# Recognition of a putative bacterial nitroreductase by a nanobody

The target was a putative NAD(P)H nitroreductase from bacteria. Its site combined helices and loops, with hydrophobic side chains lying among charged ones.

Target sequence: MDPASITQVIRNRRSVKPGQMSDRPIDREVLDEILLNANWAPTHGMTQPWRFKIYQGQSRHELANFLAATYKTITPPESFKQAKYDKLCVNPTLAGAVIAVGMKRQESGKISELDEIMAVACAVQNMHLTATAHGLGGFWSTNGAAISDEMRDFIGLAPDDRALGLFYLGHLSGDWPSSAREDIATKVTWA

Starting nanobody (VHH): QVQLQESGGGLVQPGGSLRLSCAASGFTDSIILMRWYRQAPGEEREFVAFIFISDGETNYADSVKGRFTISRDNGKNTLYLQMNSLKPEDTAVYFCVAIRSAEGDSWGQGTQVTVSS

Co-folded model of the target and the binder:
């Protein structure tokens, strides 16, 4: 195992806005690998709470329509922003695929909801790193409509479950975005 | 339907400037996002810039950031690309693209930009 290879993937991973993506289809073999690597995330009590629904091709338009309509329904009129509605109408169709991210609560309740949410986040990070290794951009959207109870129902989850957002996946046409981080030392305290 | 017509391409020396225009006609009220792409001979199309119509949010490919500016004319359905500090690698056919909420994208015919030393 080469530590430099994993370091390069981690540091090269970027959130790529859907507007910069190509809608070129994602190879099924690559999608399968992304999902398999998500399934290797750690999870307290082995509950494996992640659930994924894949939108590609025409179904991205169904998702876009639902997402925009949901934003309009759940947003008080005084808070409604036309620009946000417009972006929701198109963003899913700009990506090669969109993965709806869900969390299925275990029936016993012994494992906390926080632990299960964190496990799903680990799964999504594995997806993002795998996508990066294949030269694909990713973008995890957690806007109100994307995490709503309406979205949970739309993607086929139960009332105790959660929608945890939409992961956009796409080829980039052009340059890979650059990024920088502030010094990690400002965020670390040694006991 | 939306029709797009690019103009403003041409031959320019390295370091020079050009301003591309893209005139939109037809059902332009349905346009949500406008983009510029470019394609050099034998290459795949590459993203250059986008602008969202409602709030004017823009984004640029790193290779053009700081040199190119996307904008639009209020009250007219015209998209612009101001290209400064041009380099030979900017040589390409430039395409305007309109994205609508319920339909696929609309593409212009393209305009040639040639930057020769």
């Amino acid at each position: 195992m080469d530590p430099a290879s994993i370091t390069q993937v981690i540091r090269n991973r970027r959130s790529v806005k859907p507007g910069q993506m190509s809608d070129r289809p994602i190879d099924r073999e690559v999608l399968d690998e992304i999902l398999l690597n998500a399934n290797w995330a750690p999870t307290h009590g082995m509950t494996q709470p992640w659930r994924f629904k894949i939108y590609q091709g025409q179904s991205r338009h169904e998702l876009a329509n639902f997402l925009a309509a949901t934003y309009k329904t759940i947003t008080p009129p005084e808070s409604f922003k036309q620009a946000k509605y417009d972006k929701l109408c198109v963003n899913p169709t700009l990506a090669g695929a969109v993965i709806a991210v869900g969390m299925k609560r275990q029936e016993s309740g012994k494992i906390s909801e926080l632990d299960e949410i964190m496990a799903v986040a680990c799964a999504v990070q594995n997806m993002h790193l795998t996508a990066t290794a294949h030269g694909l951009g990713g973008f995890w959207s957690t806007n109100g409509a994307a995490i709503s109870d309406e979205m949970r129902d739309f993607i086929g989850l139960a009332p105790d479950d959660r929608a945890l957002g939409l992961f956009y996946l796409g080829h980039l046409s052009g340059d890979w975005p650059s990024s920088a981080r502030e010094d990690i030392a400002t965020k670390v305290t040694w006991a | 339907q939306v029709q797009l017509q690019e103009s403003g391409g041409g031959l320019v020396q390295p370091g020079g400037s050009l301003r591309l225009s893209c005139a939109a006609s037809g059902f332009t009220d349905s346009i949500i996002l406008m983009r510029w792409y470019r394609q050099a001979p034998g290459e795949e199309r590459e993203f250059v810039a986008f602008i969202f119509i409602s709030d004017g949010e823009t984004n640029y490919a790193d290779s053009v950031k700081g040199r190119f500016t996307i904008s639009r004319d209020n009250g007219k359905n015209t998209l612009y690309l101001q290209m400064n500090s041009l380099k030979p690698e900017d040589t390409a056919v430039y395409f305007c693209v309109a994205i609508r909420s319920a339909e696929g994208d609309s593409w212009g015919q393209g305009t040639q930009v040639t930057v020769s030393s």

Numbering ran sequentially along each chain, without an antibody scheme. The binder's CDR loops met a helical stretch of the target from Ala83 to Leu94 and the segment from Lys17 to Met21, while its framework lay along the target loop from Ser173 to Ser178.

All structures, and all judgments of whether a swap helped binding, were computed rather than measured. Each variant was built on and compared with the incumbent, the best design so far.

## CDR1 and CDR2 at the charged residues

The first variant carried Ile32→Lys in CDR1, where isoleucine had rested against target Asp86 and Val90. Once the swap was introduced, the predicted interaction weakened, and it was dropped. Lysine kept those neighbours and formed a salt bridge with Asp86, but binder Asp62 and Ser63 lost hydrogen bonds to target Ser178 and Asp175. These distant losses may have outweighed the local gain.

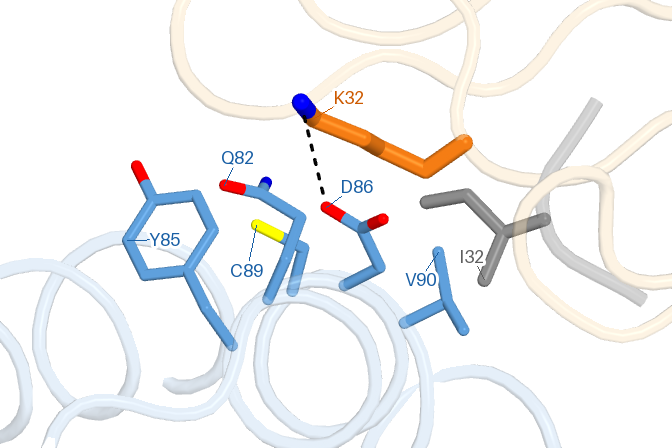
Ile32→Lys near target Asp86 and Val90, with the old side chain gray, the new one orange and target residues blue. In every panel, a dashed line is a polar contact in that particular model; the discussion ignores those that don't recur across predictions.

Ile53→Ser changed a CDR2 residue that had no lasting contact with the target. As far as predicted binding went, the swap was detrimental, and Ile53 stayed. The variant could not be placed reliably on the target. Contacts did not explain this, though isoleucine may have supported the loop's shape.

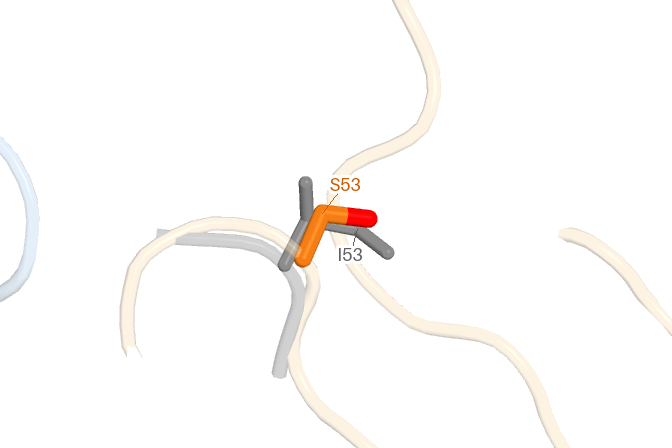
Ile53→Ser, with no target residue near enough to be drawn.

Glu57→Tyr and Asn59→Asp came together in CDR2. Glu57 had formed salt bridges with target Lys17 and Lys87, while Asn59 had only grazed Lys17 and Gln20. The expected effect on affinity was detrimental, and neither was kept. No dependable binding geometry emerged. Removing a carboxylate from between the lysines was a plausible cause, but the swaps were not separated.

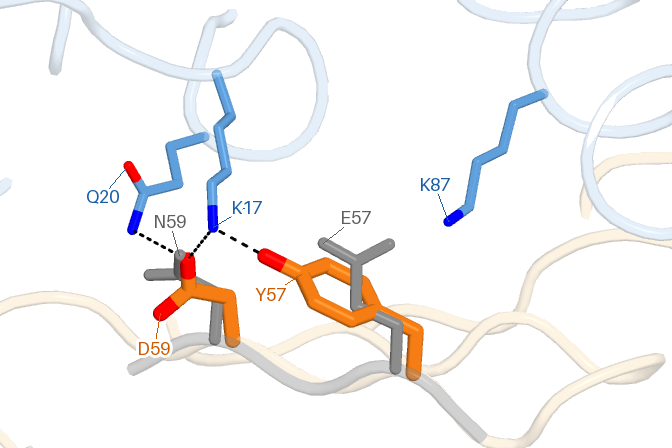
Glu57→Tyr and Asn59→Asp with target Lys17, Gln20 and Lys87.

## CDR3 and the surface around target Cys89

Glu57→Asp shortened the same lysine-bridging residue, and Ser101→Pro replaced a CDR3 serine that had brushed target Cys89 and Val90. With both introduced, the modelled interaction persisted essentially unaltered, so the starting design remained the incumbent. Asp57 paired with Lys87 but no longer with Lys17, and Pro101 settled against Cys89. Loss and gain may have cancelled.

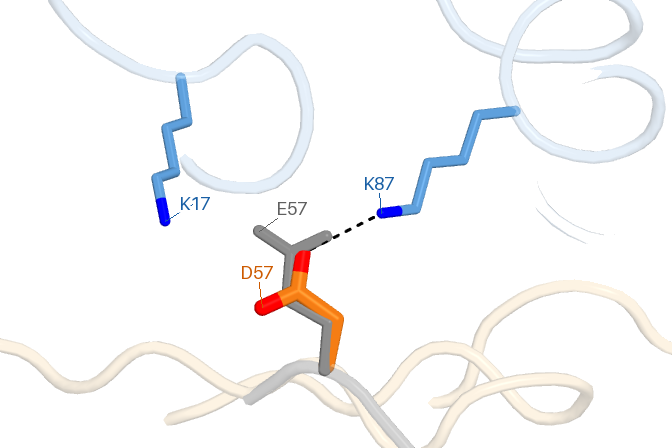
Glu57→Asp with target Lys17 and Lys87.

Ser101→Pro was next combined with Ala102→Asn, at a neighbouring position that had made no stable target contact. For predicted binding, the pair was beneficial, and this variant became the incumbent. Pro101 lay against target Cys89 and Val90, and Asn102 hydrogen-bonded to target Asn65. A rigid nonpolar ring and an amide probably suited these respective partners, although neither swap could be credited alone.

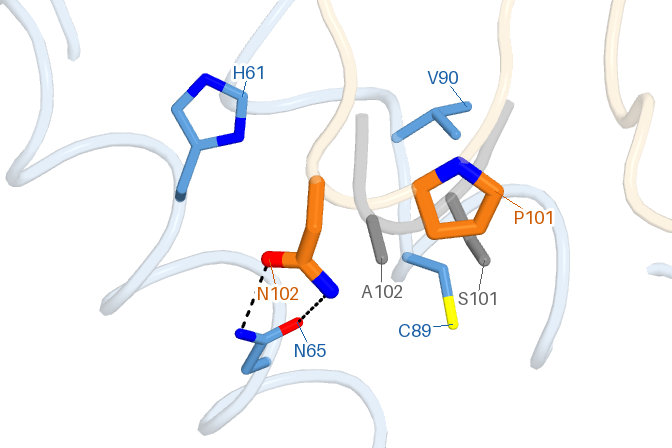
Ser101→Pro and Ala102→Asn with target His61, Asn65, Cys89 and Val90.

## The helical face around target Val90

Phe52→Trp enlarged a CDR2 ring that had leaned on target Lys87. No appreciable effect on affinity was predicted, and the incumbent stood. The indole reached target Val90 and Leu94 as well as Lys87, while binder Asp62 lost a hydrogen bond to target Ser178. Broader packing was apparently insufficient by itself.

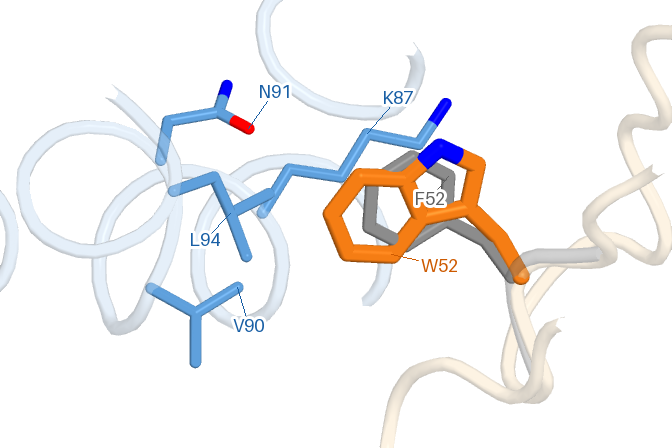
Phe52→Trp with target Lys87, Val90, Asn91 and Leu94.

Ile32→Lys and Phe52→Trp were then made together, replacing the isoleucine beside target Asp86 and Val90 and the phenylalanine on Lys87. Once they were introduced, the computed interaction strengthened, and both entered the incumbent. Lys32 added a salt bridge to Asp86, Trp52 covered target Lys87, Val90 and Asn91, and the framework hydrogen bonds survived. Since tryptophan alone had been neutral, lysine appeared to help here despite its earlier cost. Trp52, the altered CDR3 or both may have let it pair without disturbing the rest of the interface.

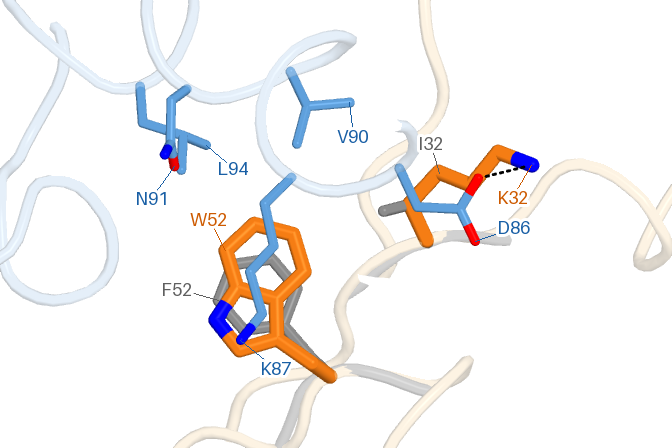
Phe52→Trp and Ile32→Lys with target Asp86, Lys87, Val90, Asn91 and Leu94.

Another variant joined Asn59→Asp to Ile99→Pro. In the incumbent, Asn59 hydrogen-bonded to target Gln20, and Ile99 of CDR3 sat against target Val90 and Leu94. As far as modelled binding went, the pair was neutral and was not adopted. Asp59 kept the hydrogen bond and gained a salt bridge to target Lys17, while Pro99 retained isoleucine's partners. New hydrogen bonds reached target Met21, His61 and Ser173, but binder Pro101 came away from Cys89 and Val90, perhaps offsetting the gains.

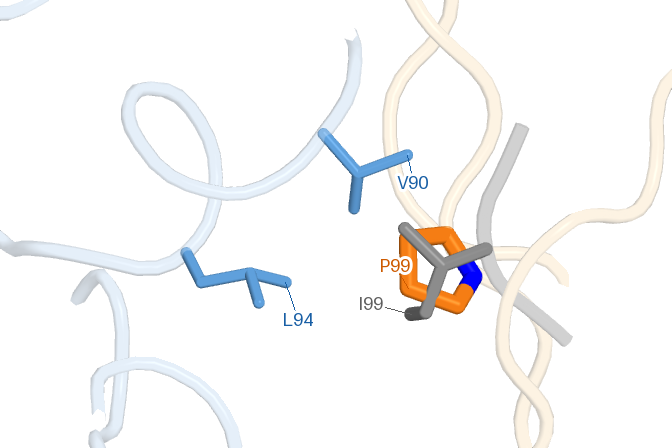
Ile99→Pro with target Val90 and Leu94.

Leu33→Tyr and Ile99→Leu altered residues that had both contacted target Leu94, with Ile99 also meeting Val90. The expected effect on affinity was severely detrimental, and both were discarded. No credible arrangement of the complex was found. Tyrosine may have been too bulky for this CDR1 position, although leucine's different branching at 99 could also have mattered.

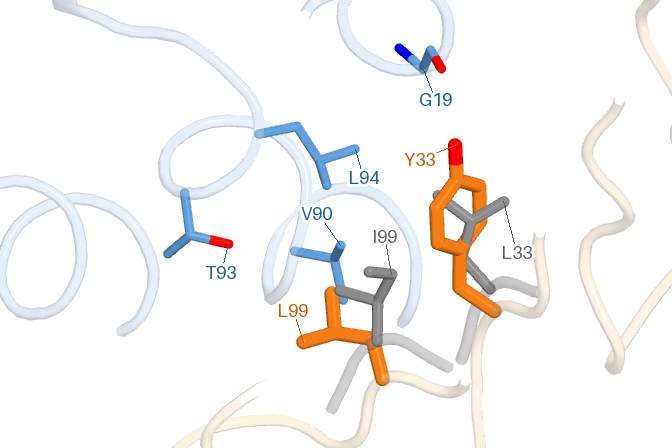
Ile99→Leu and Leu33→Tyr with target Gly19, Val90, Thr93 and Leu94.

## Polar contacts across the CDRs

Lys32→Ile and Asn102→Ala restored starting residues where lysine had paired with target Asp86 and asparagine with target Asn65. Once they were introduced, the predicted interaction weakened sharply, and the incumbent was retained. Ile32 still lay against Asp86 and Val90, but the salt bridge was gone, and Ala102 found no steady partner. The polar links seemed important, though their individual shares were unresolved.

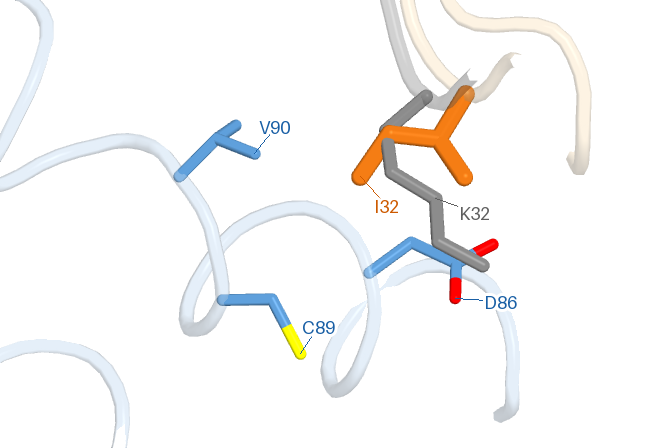
Lys32→Ile with target Asp86, Cys89 and Val90.

Lys32→Arg changed the partner of target Asp86 again, alongside Asp55→Tyr in CDR2, where aspartate had touched target Ala83 and formed a salt bridge with Lys87. For computed binding, the combination was strongly detrimental and was set aside. The binder's position became uncertain. Arginine preserved a charge whereas tyrosine removed one, which cast suspicion on position 55 without clearing arginine.

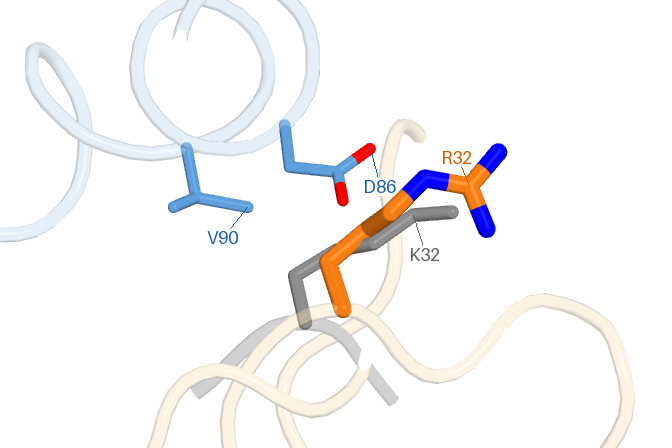
Lys32→Arg with target Asp86 and Val90.

## The surroundings of target Leu94 and Ala83

Ile99→Thr put a smaller, more polar side chain where isoleucine had pressed on target Val90 and Leu94. The predicted effect on affinity was beneficial, and Thr99 joined the incumbent. Threonine only skimmed those residues, and binder Arg35 lost its hydrogen bond to the backbone of target Met21. The contacts therefore did not explain the gain; relief of crowding was one possibility.

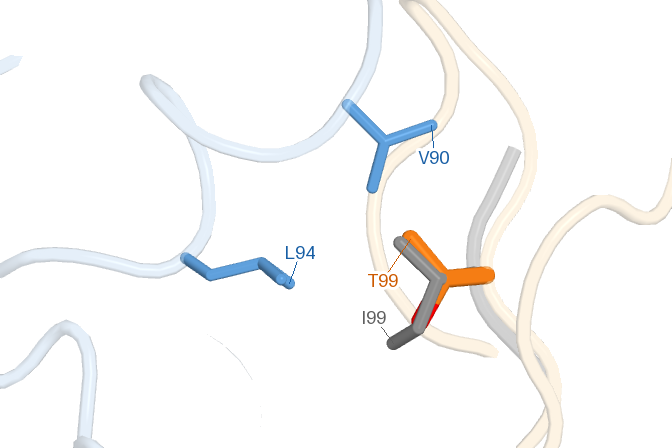
Ile99→Thr with target Val90 and Leu94.

Leu33→Trp was paired with Gly104→Leu in CDR3. Leu33 had rested on target Leu94, and Gly104 had scarcely reached target His61. With these swaps in place, the modelled interaction weakened greatly, and neither was carried forward. No trustworthy complex resulted. A large ring at 33 again suggested crowding, but the loss of a small, flexible glycine might also have been responsible.

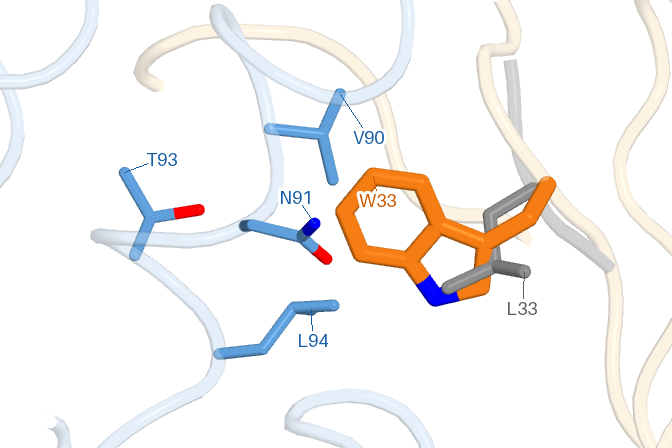
Leu33→Trp, laid onto the earlier design's pose, with target Val90, Asn91, Thr93 and Leu94.

Asp55→Tyr was then made alone, at the aspartate that met target Ala83 and Lys87. As far as predicted binding went, it was strongly detrimental, and Asp55 stayed. Tyrosine still touched Ala83 but could not form the salt bridge, and binder Ser54 lost its own contact with Ala83. This position seemed to need a compact, negatively charged partner for Lys87.

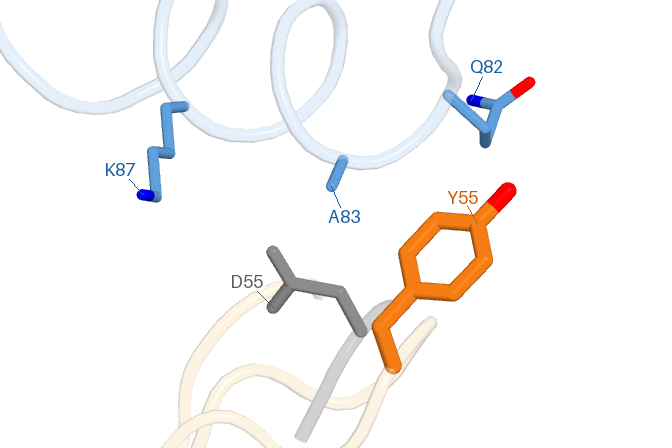
Asp55→Tyr with target Gln82, Ala83 and Lys87.

Thr99→Ser removed a methyl group from a residue in marginal contact with target Val90 and Leu94. Essentially no effect on affinity was expected, and Thr99 was kept. Serine made the same faint contacts, suggesting that the methyl contributed little.

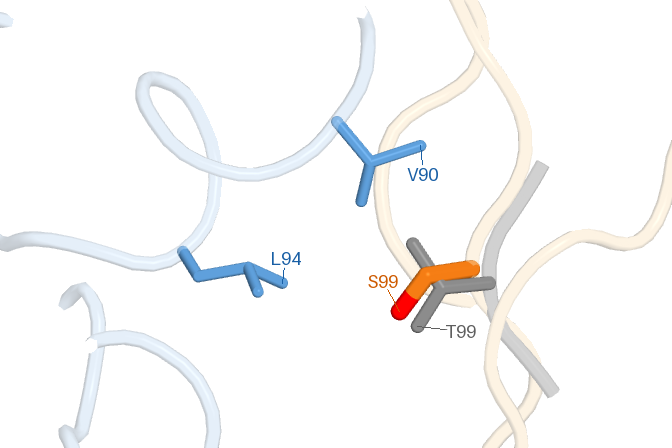
Thr99→Ser with target Val90 and Leu94.

## The interface as a whole

The best design carried Ile32→Lys, Phe52→Trp, Ile99→Thr, Ser101→Pro and Ala102→Asn. It was predicted to bind far better than the starting nanobody, and its interface was modelled with confidence.

Final sequence: QVQLQESGGGLVQPGGSLRLSCAASGFTDSIKLMRWYRQAPGEEREFVAFIWISDGETNYADSVKGRFTISRDNGKNTLYLQMNSLKPEDTAVYFCVATRPNEGDSWGQGTQVTVSS

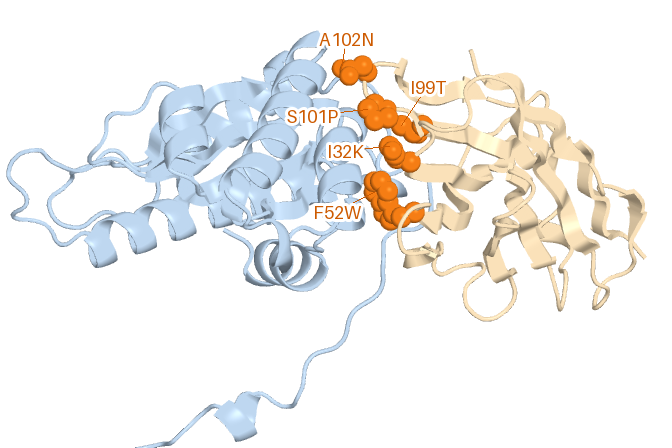
The whole final complex, with the target pale blue, the binder pale orange and side chains that differ from the start as orange spheres.

The predictions favored a binder that matched the target's charges: Asp55 against target Lys87, Glu57 between target Lys17 and Lys87, and Lys32 against target Asp86. That lysine helped in a design that also held Trp52, Pro101 and Asn102. These supplied an aromatic ring over target Lys87, Val90 and Asn91, a compact nonpolar ring on Cys89 and Val90, and an amide for Asn65. Near target Leu94, the predictions favored modest size, with leucine at binder position 33 and threonine or serine at 99. Binder Arg35, Phe47, Phe50, Ser54, Asp62 and Ser63 also made contacts, but were never varied.

The clearest thing to avoid was replacing the acid at binder position 55 with tyrosine. The predictions also disfavored serine at 53 and, on the less certain evidence of paired swaps, large aromatic rings at 33, tyrosine at 57, and the joint removal of Lys32 and Asn102.